Designing an antibody Fv against FAD assembly factor SdhE

Target, bacterial SdhE (residues written without a prefix): MEHDLIVNHLTKLHWACRRGMLELDVLLGNFLKEAYPGLPVEEKKIFVELLECADTDLFAWLLGQEKPAEGKFAKITEAIRCHAQSRVQL

Starting Fv (heavy chain H: and light chain L:, each numbered sequentially): VH: EVQLVESGGGLVQPGGSLRLSCEASEIKLFGSSMNWVRQAPGKGLEWVSIILVLLPNTYADSVKGRFTISRDNSKNTMYLQMNSLRAEDTAVYYCARDDTHYALEFWGQGTLVTVSS VL: QSVLTQPPSVSAAPGQKVTISCSGSSSNIDDYYVSWYQQLPGTAPKLLIYDSSKRPSGIPDRFSGSKSGTSATLGITGLQTGDEADYYCGTFELSSLRWVFGGGTKLTVL

Predicted starting complex, target first:
């Protein structure tokens, strides 16, 4: 599967986490560096799928208060939000 | 185009306080950051602080604990409260804004802060 | 002093080409996009290059940018006396949520 191949292509994932919205770039970029390596492969695949979503959806789910439309993204988006919160100690 | 106008600079004694303002001509609620960048006379650019929409504000180590960045979205204005000022805080203070270009795209013309006895 | 390293000055004759280097680290230049700023004497900085190599509207194509690894380069061809300015590289450190700049390079057109 194309997603299986991409989960190990760290350079490609690195730049896929740069969306042009600074706060998204912070959340996605720091998660990819600090938490993604420790994910089970199935959660890595879901993260790669998440990066295919529109920036406005990602912003709403990760930085806003909307829940993901697809249930498969609920766990990974919560993990990203929690990582960001624990990282900056609010 | 977006225009940024700083105000509030002036002469202040060491240990004093001053509040800078930066008024923006356009509101952008998502995907932007507002920043203070300073330049001491004859020196280069030094980033001071960033205010974000949802993530925590951050500060340069040289000002942390003394400066506070804030905003009032109803007035489209960012502030820098500067306390316990020191001579090394003397600089032109610019506000600068990044929208979606991975860069500080918009800059004001600056306001001079002089900290001197 | 500055987080990113630039030469303090460069010079060349009108019509010539010059490059300005910017050295950083894996936590900044190799991690995010690089921008360049022009500061003409007595004025505020102005965005010259963004996204490491793109020009804002109104910036002529004789200004170019590139990066490789932990280094970035600003290129200026067809030098004009109006290009005399200070040039700064900048990028964002995602890990510390801050912008970082080079120390600046003074360009003199002789």
């Amino acid at each position: 599967m194309e997603h299986d191949l991409i989960v190990n292509h760290l350079t490609k994932l690195h730049w896929a986490c740069r969306r042009g919205m600074l706060e998204l770039d912070v959340l996605l970029g720091n998660f990819l560096k600090e938490a993604y390596p420790g994910l089970p492969v199935e959660e890595k695949k879901i993260f790669v799928e998440l990066l295919e979503c529109a920036d406005t959806d990602l912003f709403a789910w990760l930085l806003g208060q909307e829940k993901p439309a697809e249930g498969k993204f609920a766990k990974i988006t919560e993990a990203i939000r929690c990582h960001a919160q624990s990282r900056v100690q609010l | 185009e977006v225009q940024l106008v700083e105000s509030g600079g002036g002469l202040v004694q060491p240990g004093g306080s001053l509040r800078l303002s930066c008024e923006a001509s356009e509101i952008k609620l998502f995907g932007s950051s507002m920043n203070w960048v300073r330049q001491a006379p004859g020196k280069g650019l030094e980033w001071v602080s960033i205010i974000l929409v949802l993530l925590p504000n951050t500060y340069a180590d040289s000002v942390k604990g003394r400066f506070t960045i804030s905003r009032d979205n109803s007035k489209n204005t960012m502030y820098l409260q500067m306390n316990s000022l020191r001579a090394e805080d003397t600089a032109v203070y610019y506000c600068a804004r990044d929208d979606t270009h991975y860069a500080l795209e918009f800059w004001g013309q600056g306001t001079l802060v002089t900290v001197s006895s | 002093q500055s987080v990113l390293t630039q030469p303090p000055s460069v010079s060349a004759a009108p019509g010539q080409k010059v490059t300005i280097s910017c050295s950083g680290s894996s936590s900044n230049i190799d991690d995010y996009y690089v921008s360049w700023y022009q500061q003409l004497p007595g004025t505020a900085p102005k965005l010259l290059i963004y996204d490491s190599s793109k020009r804002p509207s109104g910036i002529p194509d004789r200004f170019s940018g590139s990066k490789s690894g932990t280094s970035a380069t600003l290129g200026i061809t067809g030098l004009q006396t109006g290009d005399e300015a200070d040039y700064y590289c900048g990028t964002f450190e995602l890990s510390s949520l801050r912008w970082v700049f080079g120390g600046g390079t003074k360009l003199t057109v002789l």

All structures and binding effects below are model predictions, and experiments might show something different.

1. What happens when H:T100Q and L:D31H are made together? Prediction: the mutant ranks far worse than the starting design, which remains the current lead. In CDR-L1, L:D31 forms salt bridges with the target's R18 and K33 and backbone hydrogen bonds with H14 and R18, while H:T100 in CDR-H3 only grazes G20. The mutant has no reliable pose. Losing a negative charge beside basic residues is a plausible cause, though the two changes cannot be separated.

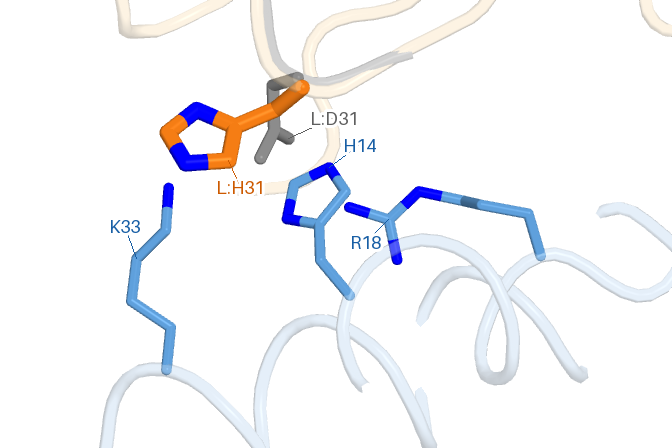
L:D31H, laid onto the earlier pose, with the old side chain gray, the new one orange and target residues H14, R18 and K33 blue. Dashes in these pictures mark polar contacts in a single prediction; only those that persist from model to model count as bonds in the text.

2. How does H:V53P fare alongside L:Y32E? Prediction: binding is much weaker. L:Y32 in CDR-L1 rests against R18, L22 and D25 and hydrogen-bonds to D25, and the backbone of H:V53 in CDR-H2 bonds to E23. The model cannot place the mutant with confidence. Either change could be responsible: glutamate would bring a like charge toward D25, and proline has no backbone NH to donate.

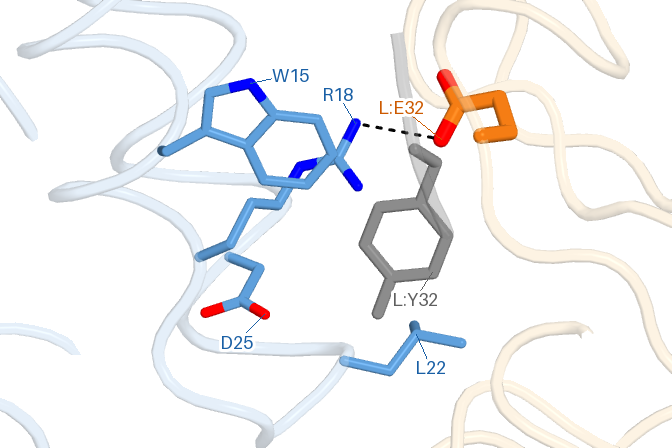
L:Y32E with target residues W15, R18, L22 and D25.

3. What is the effect of H:S32A with L:Y32G? Prediction: the pair is expected to hurt badly. H:32 in CDR-H1 has no lasting contact as serine or alanine, whereas glycine at L:32 gives up all of the tyrosine's packing and its bond to D25. The pose moves, and H:Y102 loses its hydrogen bond to the R18 backbone. The missing ring is the likelier explanation.

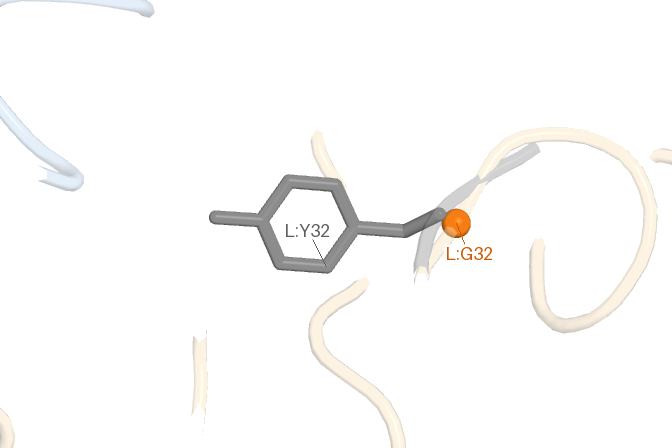
L:Y32G, with the old binder laid onto the new pose and no target residue near enough to draw.

4. What do L:D31Q and L:L94S do together? Prediction: this mutant falls far below the current lead. Neutral glutamine keeps none of the contacts of L:D31. In CDR-L3, L:L94 lies against R18, D25 and V26 and makes a backbone hydrogen bond to N30, but serine retains only V26. The binder shifts, perhaps because charge pairing and nonpolar surface are lost at once.

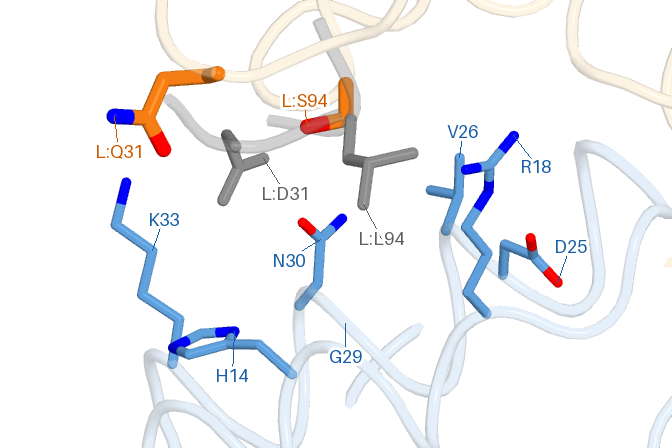
L:L94S and L:D31Q with target residues H14, R18, D25, V26, G29, N30 and K33.

5. What follows from combining H:D99S and L:Y32R? Prediction: binding weakens sharply. H:99 in CDR-H3 just brushes G20 before and after. Arginine at L:32 might in principle pair with D25, but it finds no stable contact where tyrosine had both packing and a hydrogen bond. The pose changes, and H:F30 leaves F59.

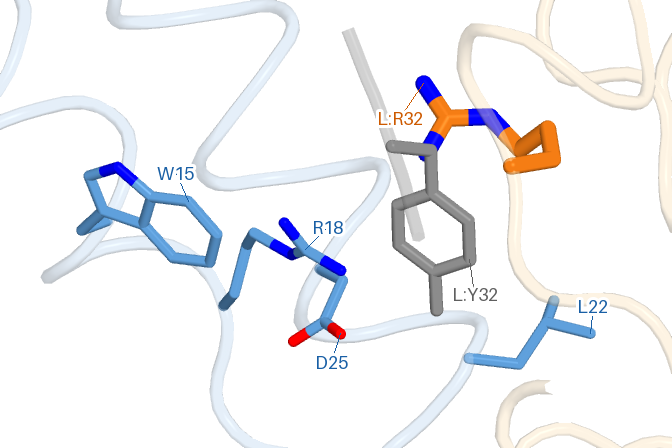
L:Y32R with target residues W15, R18, L22 and D25.

6. What does L:Y32R do by itself? Prediction: it ranks far worse than the current lead. The arginine again fails to engage, the binder moves, and H:Y102 loses its hold on R18. This change is therefore enough for a large loss without H:D99S. A flexible, positive side chain probably makes a poor substitute for a flat ring next to R18.

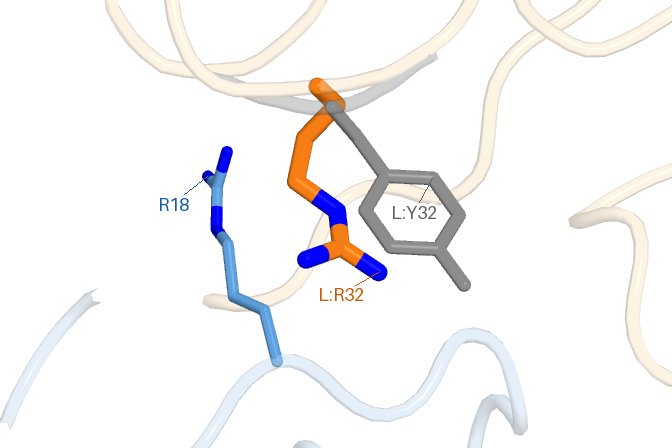
L:Y32R with target residue R18, the old binder laid onto the new pose.

7. How do H:I50G and H:L52I affect the design? Prediction: the mutant ranks worse. Both sit in CDR-H2. Glycine removes a faint contact with L22, while isoleucine at H:52 keeps the packing on E23 and adds L22. Further along the loop, however, H:L54 and H:L55 lose their backbone hydrogen bonds to E23. One or both changes may disturb the loop shape that cradles this glutamate.

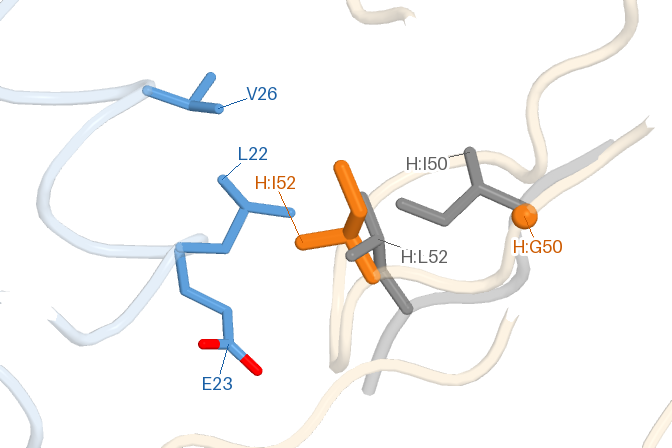
H:L52I and H:I50G with target residues L22, E23 and V26.

8. What comes of H:H101K? Prediction: binding is about the same, and the current lead is kept. Neither histidine nor lysine at this CDR-H3 position holds a steady contact, which may explain the tolerance. H:Y102 loses its bond to the G20 backbone and L:Y32 its packing on L22, at no evident cost.

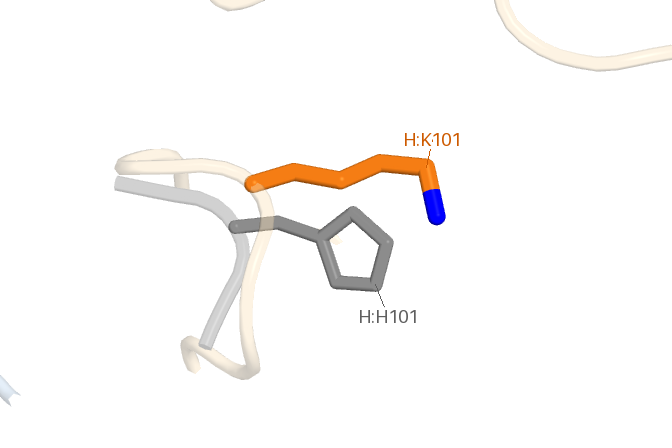
H:H101K, with no target residue near enough to draw.

9. What happens with H:S33Y plus H:L54S? Prediction: binding is stronger, and this mutant becomes the current lead, carrying both changes forward. H:S33 in CDR-H1 hardly reaches L22, but tyrosine packs against L22 and E23 and hydrogen-bonds to the side chain and backbone of E23. In CDR-H2, serine at H:54 gives up the leucine's contact with F59, keeps those with E23 and L63, and adds a hydrogen bond to the L63 backbone. These gains seem to outweigh the contacts H:Y102 loses with R18 and R19, although neither change can be credited alone.

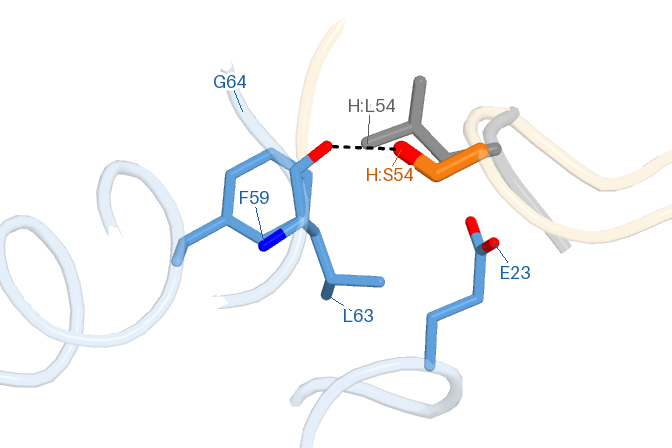
H:L54S with target residues E23, F59, L63 and G64.

10. How does the current lead respond to L:Y32V? Prediction: it is expected to hurt greatly. The contacts of tyrosine with R18, L22 and D25 give way to a complex with no dependable pose. Valine is nonpolar, but it is probably too short to span this site and has no hydroxyl to offer D25.

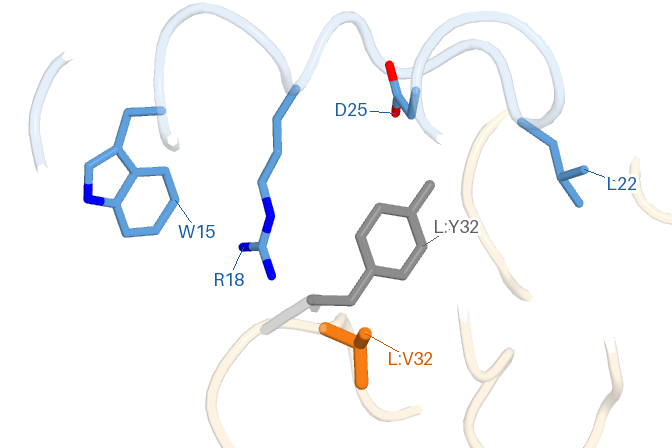
L:Y32V with target residues W15, R18, L22 and D25.

11. What about H:D98N together with L:Y32L? Prediction: the mutant ranks worse. H:98 in CDR-H3 stays at the fringe of L22. Leucine at L:32 only skims R18, losing L22 and D25. Meanwhile H:Y102 picks up packing on R18 and a hydrogen bond to D25. That partial replacement may be why the drop is milder than in the other mutants at L:32.

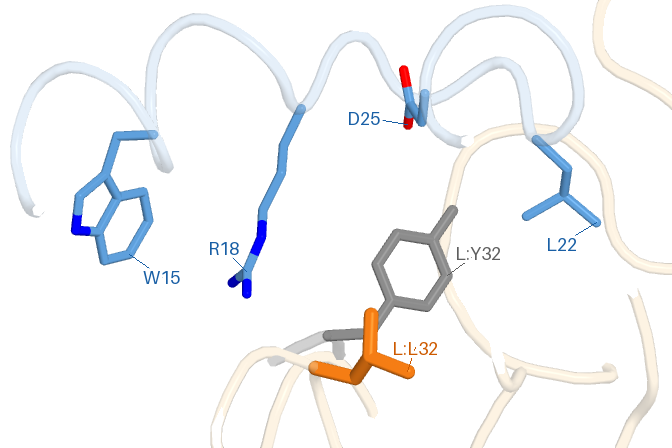
L:Y32L with target residues W15, R18, L22 and D25.

12. Where do H:D98Q and L:L94V leave the design? Prediction: binding is far weaker, and no trustworthy pose emerges. H:D98 has only a marginal contact with L22, while L:L94 touches R18, D25, V26 and N30. The shorter, β-branched valine may fit that surface poorly, but an effect of H:D98Q cannot be excluded.

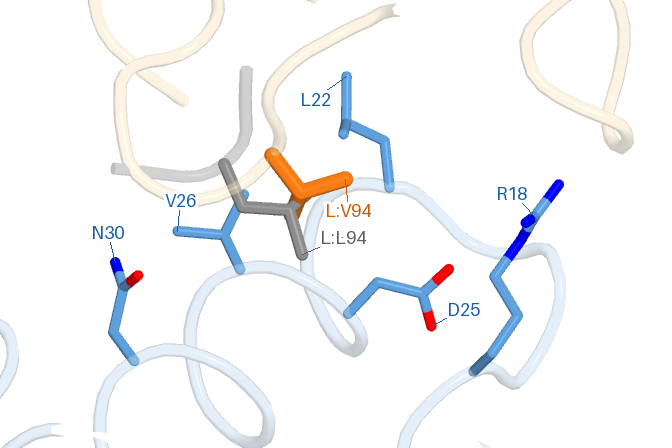
L:L94V with target residues R18, L22, D25, V26 and N30.

13. What is the result of L:D31F? Prediction: it ranks much worse than the current lead. Phenylalanine packs against H14, G29 and K33, but the salt bridges and backbone hydrogen bonds of aspartate disappear. The framework residue L:K67 also ends up near R18, placing positive charges together. This single change suggests that added packing cannot replace the carboxylate, in keeping with the histidine and glutamine mutants.

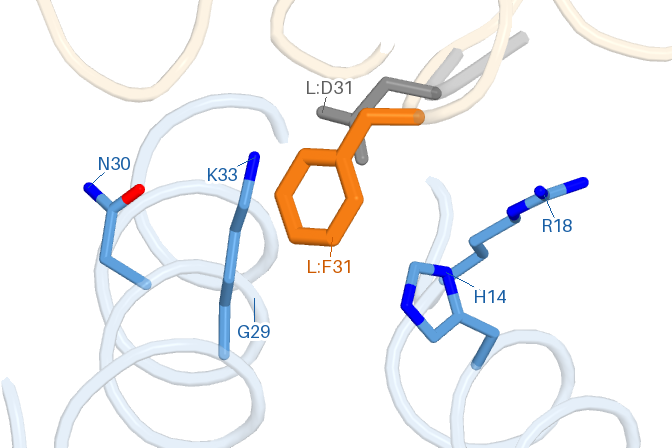
L:D31F with target residues H14, R18, G29, N30 and K33.

14. How does L:Y33I compare with the current lead? Prediction: binding is weaker. This CDR-L1 tyrosine lies against W15 and R18, and isoleucine keeps only R18. In the heavy chain, H:F30 loses M21 and F59, and H:S54 loses its bond to the L63 backbone. An aromatic ring probably suits W15 better and may help seat the whole Fv.

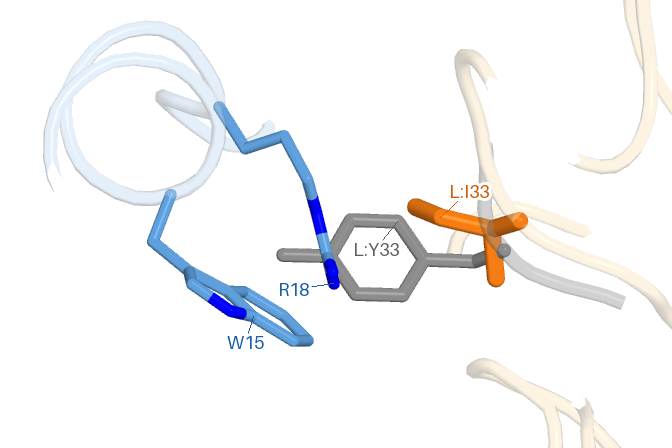
L:Y33I with target residues W15 and R18.

15. What does L:L97V do? Prediction: the change is expected to help, and it is carried forward into the current lead. Leucine and valine both pack on V26 from CDR-L3, and L:D31 regains the packing on H14 that it had in the starting design. The smaller side chain might let the light chain settle more comfortably, but the contacts do not clearly explain the gain.

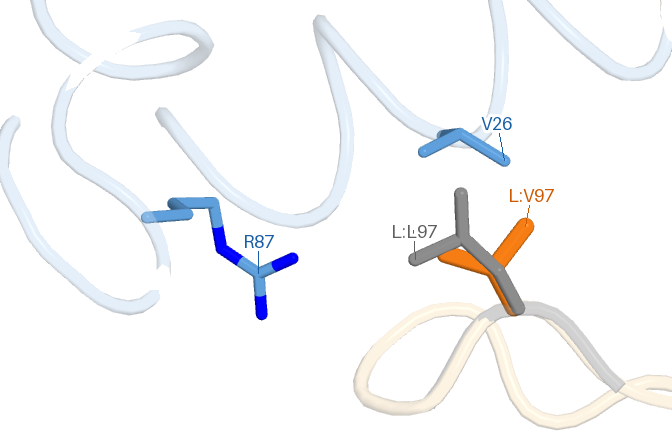
L:L97V with target residues V26 and R87.

16. What happens when H:L55H is paired with L:L94W? Prediction: the mutant ranks far worse, so neither change is kept. Histidine at H:55 in CDR-H2 retains V26 and the backbone bond to E23 and reaches A84 and R87, but loses the leucine's packing on E23, L27 and L63. Tryptophan at L:94 adds H14 and G29 while dropping D25. The pose shifts, taking H:S54 off L63 and breaking the bond from L:D31 to H14. Extra bulk, or polarity on a nonpolar patch, could be the cause.

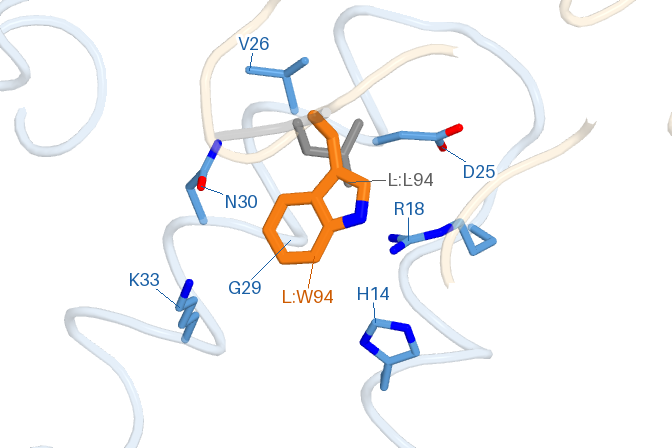
L:L94W with target residues H14, R18, D25, V26, G29, N30 and K33.

The best design overall carries H:S33Y, H:L54S and L:L97V. It ranks far better than the start, and its interface is predicted with confidence.

Final sequence: VH: EVQLVESGGGLVQPGGSLRLSCEASEIKLFGSYMNWVRQAPGKGLEWVSIILVSLPNTYADSVKGRFTISRDNSKNTMYLQMNSLRAEDTAVYYCARDDTHYALEFWGQGTLVTVSS VL: QSVLTQPPSVSAAPGQKVTISCSGSSSNIDDYYVSWYQQLPGTAPKLLIYDSSKRPSGIPDRFSGSKSGTSATLGITGLQTGDEADYYCGTFELSSVRWVFGGGTKLTVL

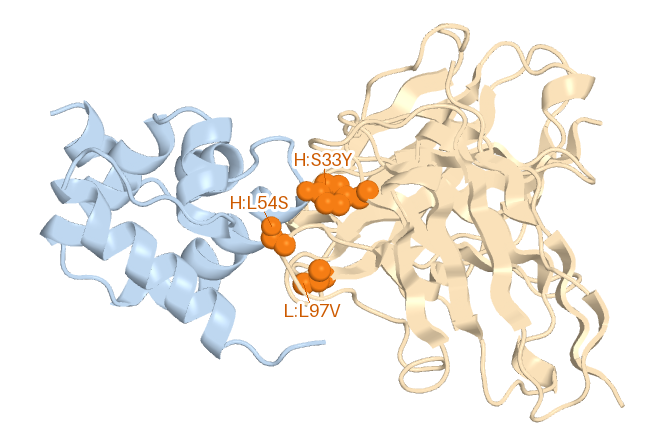
The whole final complex, with the target pale blue, the binder pale orange and the side chains that differ from the start as orange spheres.

What does SdhE want from a binder? On the light chain, the predictions favor aspartate at L:31 to meet R18 and K33, tyrosine at L:32 to cover R18 and L22 and bond to D25, and an aromatic ring at L:33 against W15. Around V26 they favor modest aliphatic side chains: valine at L:97 and leucine at L:94, although L:94 was only ever changed alongside another position.

On the heavy chain, they favor surrounding E23 with tyrosine at H:33 and the backbone of H:53 to H:55. Serine at H:54, which came in with that tyrosine, bonds to the L63 backbone, and leucine at H:55 covers the nonpolar V26, L27 and L63.

The predictions argue against removing the charge at L:31, replacing either CDR-L1 tyrosine with the non-aromatic residues tried, or disturbing the CDR-H2 backbone bonds to E23. New contacts elsewhere are not expected to make up for losing these.